A tyrosine sat midway along the target strand at the centre of this site, with a helix and a polar loop nearby. The target was an ATP-binding protein from Corynebacterium, or possibly one domain of it.

Here is its sequence: MQIKIGFKHNSRELSIQTEKGQDEVVNQLQQFLGSQDDTIVVEGSKGARYLLVRDEVAYVEFGAENKHSVGFI

And here is the starting design, an 80-residue minibinder: EQLVRFADGSEAVFRVERRAAPNLWRVRADDQSRILIGLEPREQMVNIGGRKLRLVRDANGDLRIYPASDAEYARYLAAQ

The two are predicted to dock like this:
């Protein structure tokens, strides 16, 4: 499953591949974004880990498939 | 449901499924994407899937979604 993180002050997105269930990750990130925690570590595939800072995150997109901002496929 | 029409003539429908927190909304797009949106200022612009959107919290505290052009978005980022 692919997760895309959009930031408040940067047009670049972060794409995270994860093997976890979509609903589990959605709920985890929803709780984090609504909490007072400053950071969360998101585990991606193949042992990758990503540190997200709550105040920098503008949005999180789940279930985007073959999205492209510059003409592909 | 909110219909957004972009300058290129394309359209997308967004459904605000729930308000998870005062500044956090869960939204479904018509491509079946689930989107969590945090709106710390009461208005911001975002680039979701190549779609530039202006997001506004209305007087009732609900999320309103409007189209934005690429030029508007570029000016917004430059002003940040």
């Amino acid at each position: 499953m692919q997760i895309k993180i959009g930031f408040k002050h940067n047009s670049r997105e972060l794409s995270i591949q994860t093997e976890k269930g979509q609903d589990e990750v959605v709920n985890q990130l929803q709780q984090f974004l609504g909490s007072q925690d400053d950071t969360i570590v998101v585990e991606g595939s193949k042992g990758a880990r990503y540190l997200l800072v709550r105040d920098e995150v503008a949005y999180v997109e789940f279930g985007a498939e073959n999205k492209h901002s510059v003409g592909f496929i | 449901e909110q219909l957004v029409r972009f300058a290129d003539g394309s359209e997308a429908v967004f459904r605000v499924e729930r308000r998870a927190a005062p500044n956090l909304w869960r939204v479904r797009a018509d491509d079946q994407s689930r989107i969590l949106i945090g709106l710390e200022p009461r208005e911001q612009m975002v680039n979701i899937g190549g779609r530039k959107l202006r997001l506004v919290r209305d007087a009732n505290g609900d999320l309103r979604i409007y189209p934005a052009s690429d030029a508007e978005y570029a000016r917004y980022l430059a002003a940040q």

Every structure and binding outcome here was predicted by a model, and none was measured.

The binder's fourth strand paired with that target strand, forming backbone hydrogen bonds to Ala58, Val60 and Phe62. Its fifth strand covered the tyrosine, Tyr59, while its second and third met the target helix around Gln30. Each trial made one or two swaps in the best binder so far, which we'll call the parent sequence.

Trial 1 put threonine in place of Ser33 and serine in place of Arg34, on the fourth strand. Ser33 had only grazed the target, while Arg34 had a salt bridge to target Asp23 and lay against Phe62. The prediction: binding deteriorated versus the parent sequence. No reliable pose emerged. Losing the long side chain over Phe62 may have mattered, though the swaps weren't separated.

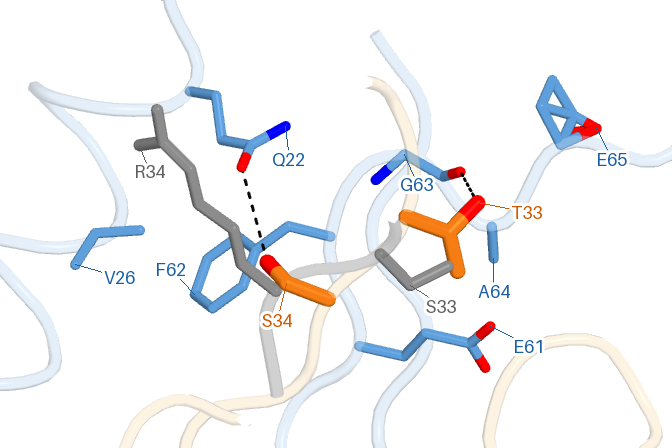
Swaps at binder positions 33 and 34 near target Gln22, Val26 and Phe62, with old side chains gray, new ones orange and target residues blue. In every panel, a dashed line is a polar contact in that particular model; a bond that most other predictions lack is treated as absent in the text.

Trial 2 put glutamate in place of Leu24, a third-strand residue touching target Gln30 and Leu33. Against the target, this variant was predicted to perform far worse than the parent sequence. The model couldn't place it confidently, plausibly because burying a charge against leucine is costly.

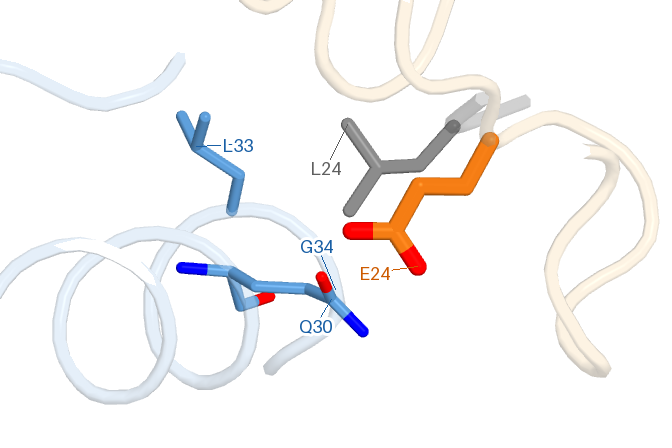
Glutamate in place of Leu24, overlaid on the earlier pose, near target Gln30 and Leu33.

Trial 3 put aspartate in place of both Asn47 and Gly49. The former, on the fifth strand, had a backbone hydrogen bond to target Tyr59; the latter, in a loop, brushed Glu13, Glu61 and Lys67. When these swaps entered the parent sequence, predicted binding was greatly weakened. The pose was uncertain, but those glutamates may have repelled the added acids.

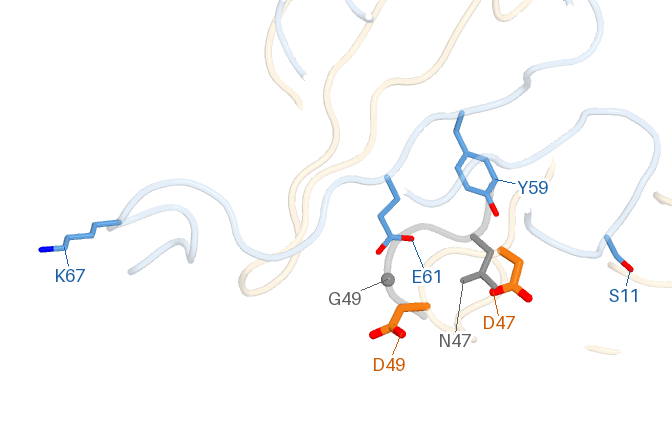
Aspartates at binder positions 47 and 49, near target Tyr59 and Glu61.

Trial 4 put serine in place of Ala20, which rested on target Gln30 from the second strand. Relative to the parent sequence, this sharply weakened the modelled association. There was no dependable pose, though a hydroxyl may be unwelcome where a methyl group had packed.

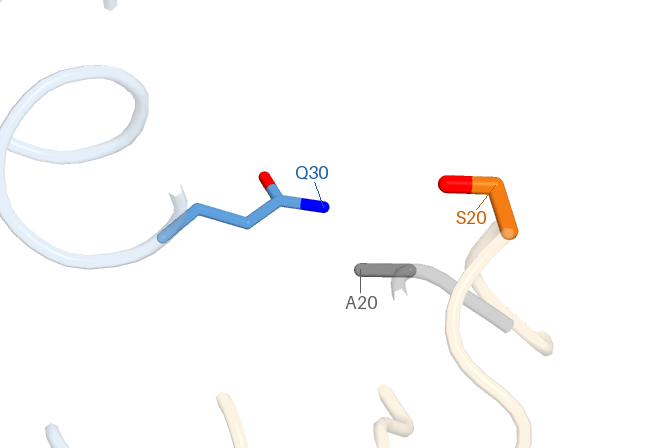
Serine in place of Ala20, beside target Gln30.

Trial 5 put histidine in place of Asn47, whose backbone bonded to target Tyr59. The prediction: binding held steady, and the parent sequence stayed. The bond survived, as suits an interaction made by the main chain.

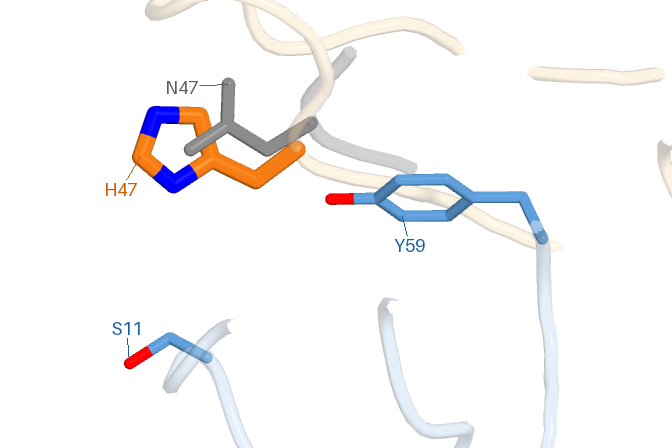
Histidine in place of Asn47, near target Ser11 and Tyr59.

Trial 6 put glutamate in place of Pro41, a loop residue without lasting target contact. This variant performed far better in the model and became the parent sequence. The glutamate found no steady partner either. Elsewhere, binder Arg26 met target Gln30, and binder Arg34 and Gly49 gained hydrogen bonds to target Gln22 and Glu13, respectively, while binder Leu77 left Ser11. Perhaps releasing proline's backbone constraint let the strands settle.

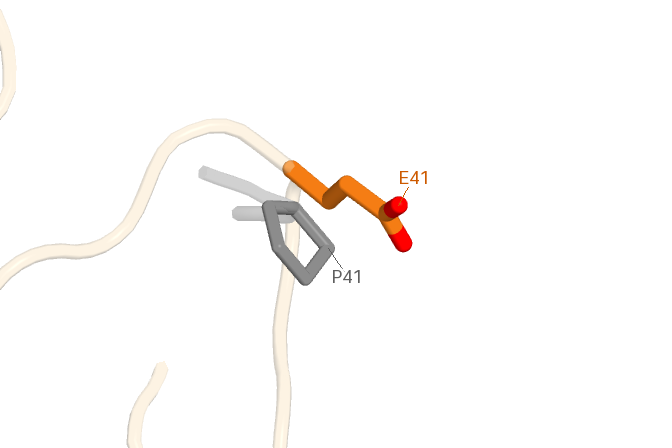
Glutamate in place of Pro41, with no target residue close enough to draw.

Trial 7 put leucine in place of Ala20 and isoleucine in place of fifth-strand Val46, which had touched target Gln30 and Tyr59, respectively. When both were introduced, predicted binding was weakened. Those contacts persisted, but binder Leu24 and Arg26 came off Gln30, suggesting that this pair of larger side chains disturbed the fit.

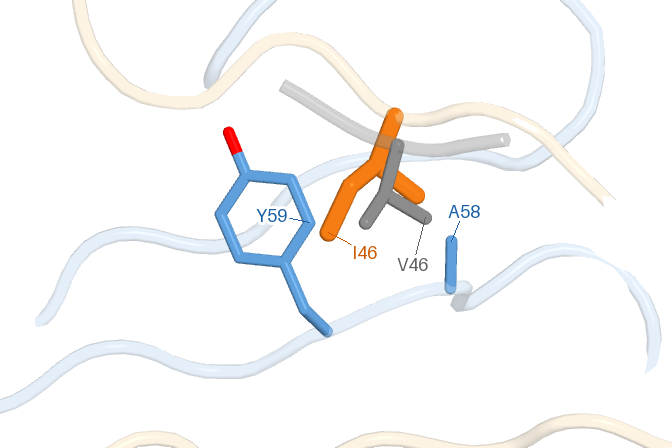
Isoleucine in place of Val46, near target Ala58 and Tyr59.

Trial 8 put valine in place of Ile35, which lay against target Tyr59 and Glu61 from the fourth strand. Relative to the parent sequence, this greatly weakened the computed association. Valine kept both partners, yet several contacts with the target helix disappeared. Isoleucine's extra carbon may have helped seat the whole strand.

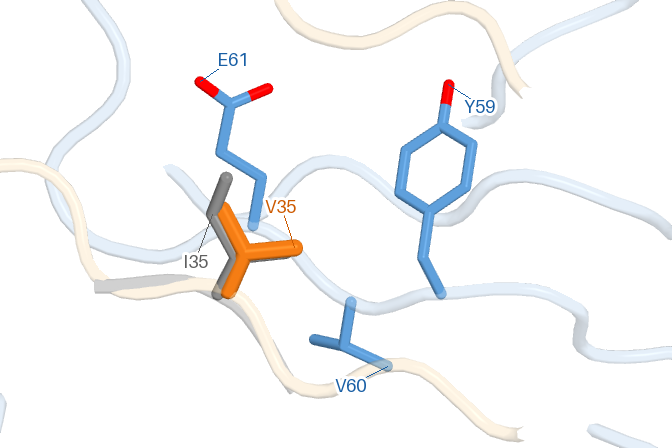
Valine in place of Ile35, near target Tyr59, Val60 and Glu61.

Trial 9 put tyrosine in place of Arg34, which had engaged target Gln22, Asp23 and Phe62. The prediction: binding deteriorated versus the parent sequence. Tyrosine lay against target Val26 and Phe62, but perhaps its rigid ring fitted too poorly to repay the lost polar bonds.

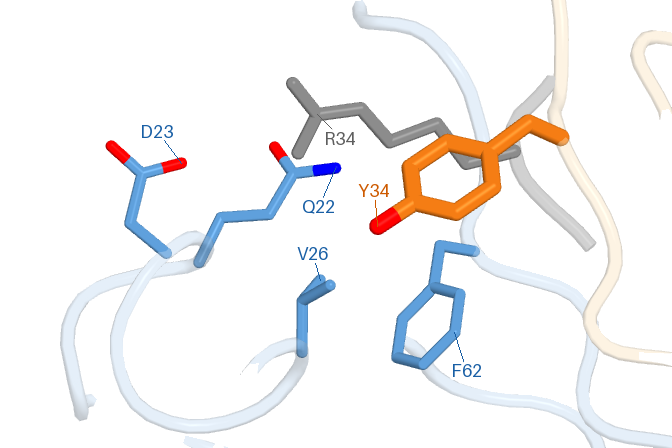
Tyrosine in place of Arg34, near target Gln22, Asp23, Val26 and Phe62.

Trial 10 put phenylalanine in place of Leu36 and arginine in place of Gly49. The fourth-strand leucine had nestled among target Leu29, Gln30, Leu33 and Phe62; the glycine had bonded to Glu13. Against the target, the variant was predicted to perform worse. The ring reached target Val26 but missed both leucines, while arginine formed a salt bridge with target Glu61 near the like-charged Lys4. Either swap could have been responsible.

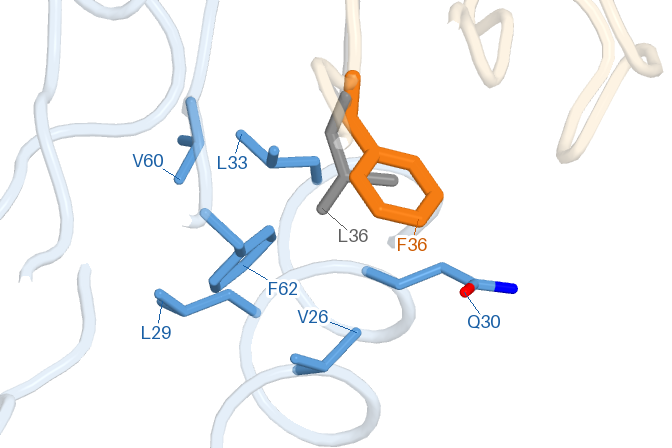
Phenylalanine in place of Leu36, among target Val26, Leu29, Leu33 and Phe62.

Trial 11 put phenylalanine in place of Leu24 and aspartate in place of loop residue Glu40. The leucine had touched target Gln30 and Leu33, and the glutamate had paired with target Arg54, close to Asp55. With these swaps introduced, modelled binding was weakened. Aspartate paired with target Lys8, and phenylalanine met Leu33 and Val57. Binder Leu36 lost both target leucines, so the ring may have wedged the surfaces apart.

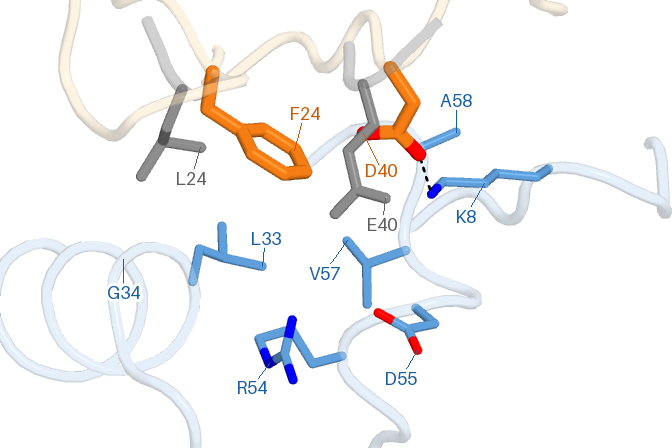
Swaps at binder positions 24 and 40, with target Lys8, Leu33, Arg54 and Val57.

Trial 12 put methionine in place of Leu36, between the target's helix and Phe62. Relative to the parent sequence, this weakened the predicted association. Methionine gained packing against target Val60 but lost Leu33, suggesting that branched leucine filled the space better.

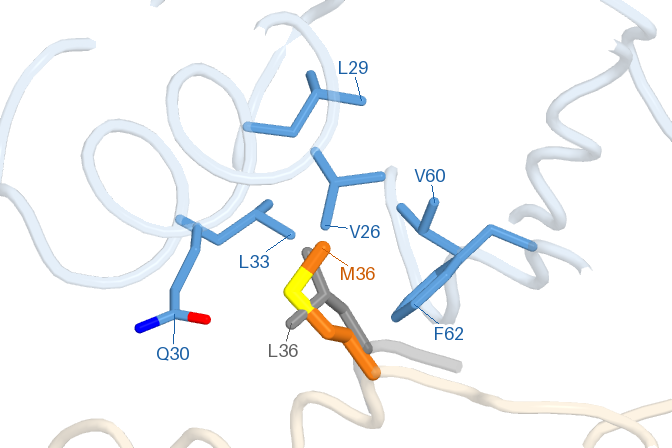
Methionine in place of Leu36, among target Leu29, Leu33, Val60 and Phe62.

Trial 13 put proline in place of Gln44 and isoleucine in place of Leu55. The fifth-strand glutamine had skimmed target Lys8 and Ala58; the sixth-strand leucine had no steady contact. The prediction: binding deteriorated badly. No trustworthy pose appeared. Proline lacks a backbone amide hydrogen and may have disrupted the sheet here, although it wasn't tested alone.

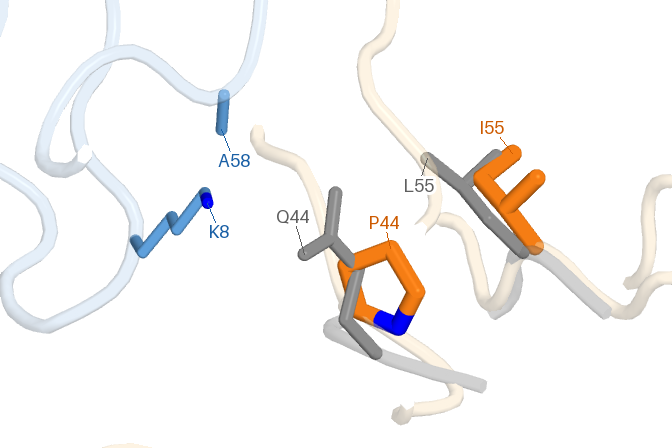
Swaps at binder positions 44 and 55, overlaid on the earlier pose, with target Lys8 and Ala58.

Trial 14 put methionine in place of Gln32, which had no regular partner, and serine in place of Ile35, which had covered target Tyr59 and Glu61. This fourth-strand variant was predicted to perform far worse than the parent sequence. The binder shifted, and the serine now paired with target Phe62. Isoleucine's bulk may have been keeping the strands in register.

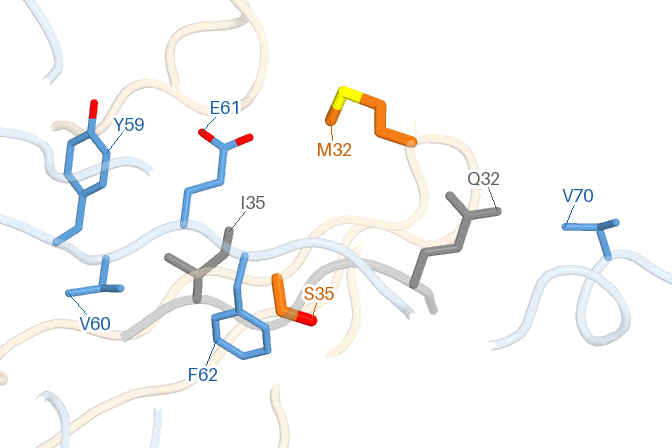
Swaps at binder positions 32 and 35, near target Tyr59, Glu61 and Phe62.

Trial 15 put isoleucine in place of Leu24, against target Gln30 and Leu33, and methionine in place of Gln44, at the interface's fringe. When these entered the parent sequence, computed binding was greatly weakened. Isoleucine retained only Leu33, and methionine met target Ala58. These modest changes didn't explain so large a drop.

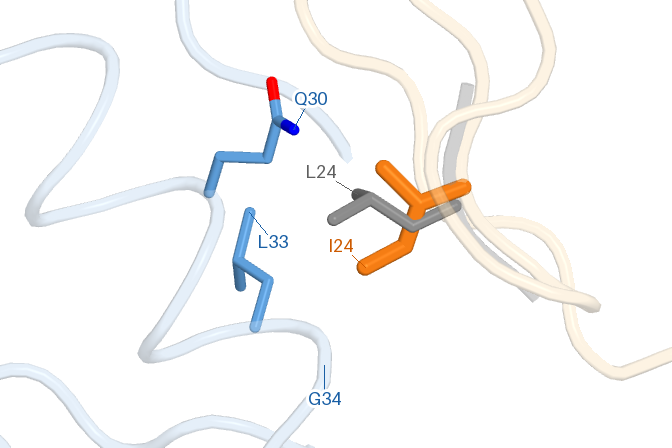
Isoleucine in place of Leu24, near target Gln30 and Leu33.

Trial 16 put phenylalanine in place of both Leu36, tucked against the target helix, and Leu77, which grazed target His9, Asn10 and Ser11 from the binder's helix. Relative to the parent sequence, the pair severely weakened the modelled association. Phe77 settled onto that loop, but Phe36 again missed target Leu29 and Leu33, and other binder residues left Gln30. Crowding at position 36 was a plausible cause.

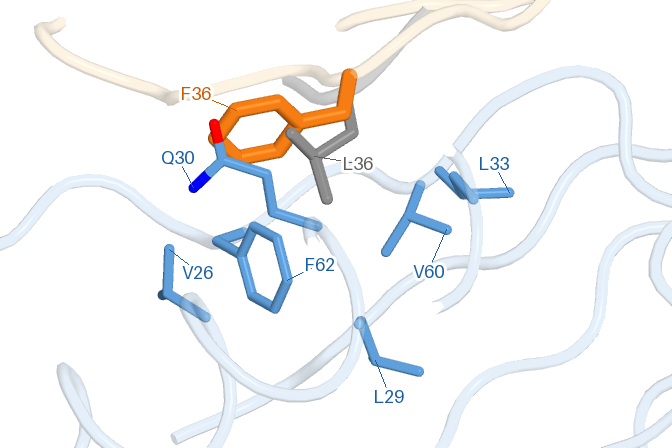
Phenylalanine in place of Leu36, near target Val26, Gln30 and Phe62.

Trial 17 put leucine in place of Arg34, the partner of target Gln22, Asp23 and Phe62, and alanine in place of Gly38, whose backbone paired with target Ala58. The prediction: binding improved, and both swaps were carried forward. Leucine lay against target Val26 and Phe62, and both backbone pairings held. Leucine may have suited that greasy patch better than tyrosine, or alanine may have steadied the fourth strand.

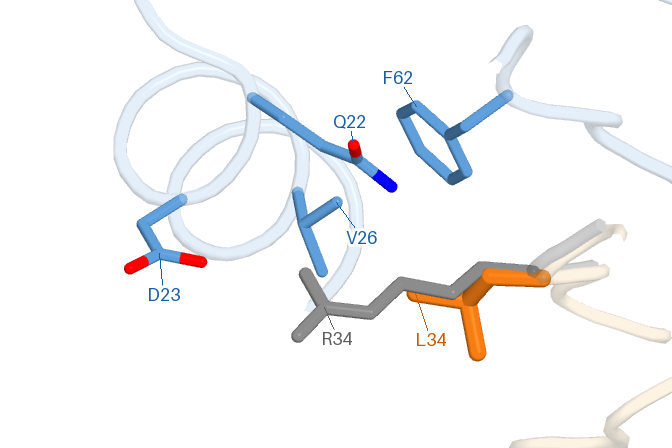
Leucine in place of Arg34, near target Gln22, Asp23, Val26 and Phe62.

Trial 18 put leucine in place of Ala20, on target Gln30, and tryptophan in place of fifth-strand Ile48, on target Tyr59. Against the target, this variant was predicted to perform better, and it became the parent sequence. Both contacts remained, tryptophan added a hydrogen bond to target Glu61, and binder Asn47 gained one to the backbone of target Ser11. An indole can both pack and donate a hydrogen bond, which may have helped, but the gain belonged to the pair.

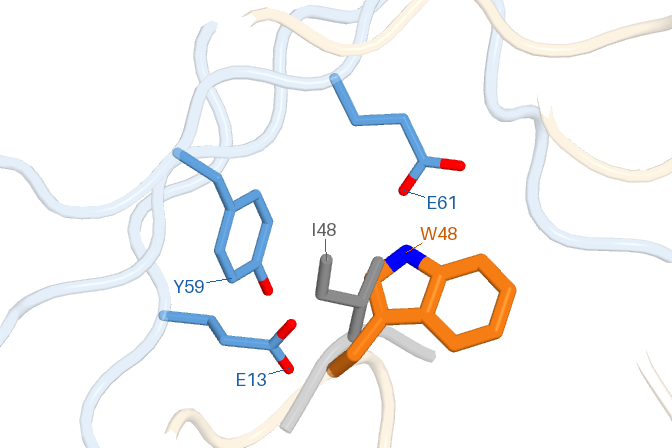
Tryptophan in place of Ile48, near target Glu13, Tyr59 and Glu61.

Trial 19 put proline in place of Val46, another neighbour of target Tyr59. When it was introduced, predicted binding was left essentially unchanged, and the swap wasn't kept. Proline touched target Ala58 as well as Tyr59, perhaps offsetting any cost to the strand.

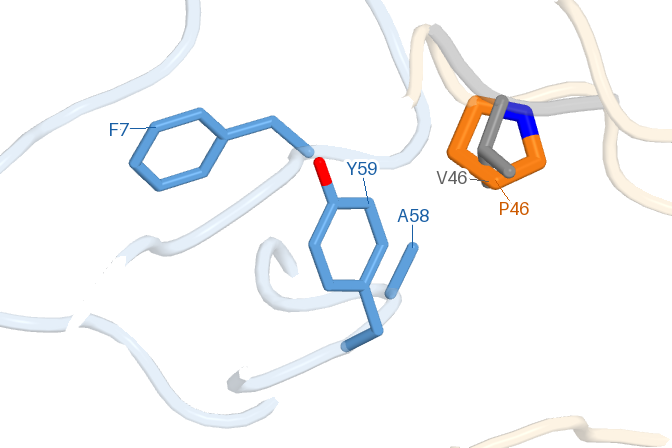
Proline in place of Val46, near target Phe7, Ala58 and Tyr59.

So the best design of the series carried Leu20, Leu34, Ala38, Glu41 and Trp48. It ranked far above the start in predicted binding, with a confidently modelled interface.

Here is its sequence: EQLVRFADGSEAVFRVERRLAPNLWRVRADDQSLILIALEEREQMVNWGGRKLRLVRDANGDLRIYPASDAEYARYLAAQ

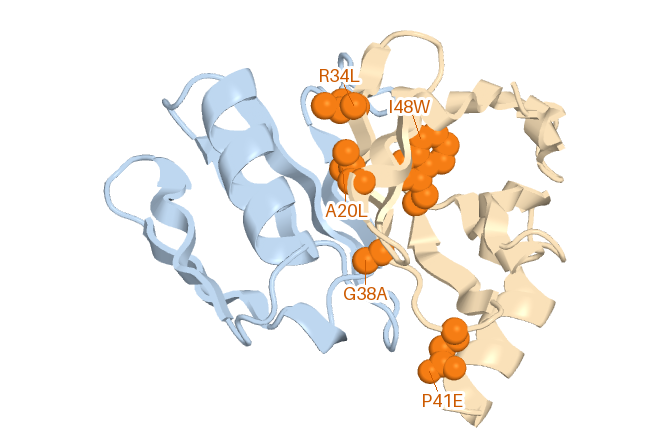
The final complex, with the target pale blue, the binder pale orange and side chains that differ from the start as orange spheres.

What did this target want from a binder? The predictions favored a strand whose positions 34, 36 and 38 paired with target Phe62, Val60 and Ala58. Toward the target helix, they favored leucines at binder positions 24 and 36. Around target Tyr59, they favored isoleucine at 35 and a compact nonpolar residue at 46, with asparagine or histidine at 47. Leucine at 34 with alanine at 38, and leucine at 20 with tryptophan at 48, were favored as pairs. Glutamate beat proline at 41 without steadily touching the target.

The predictions disfavored a negative charge at binder position 24, serine at 20, a smaller residue at 35, tyrosine at 34 and methionine at 36. From paired swaps only, they also argued against phenylalanine at 24 or 36, acids at 47 and 49, and proline at 44.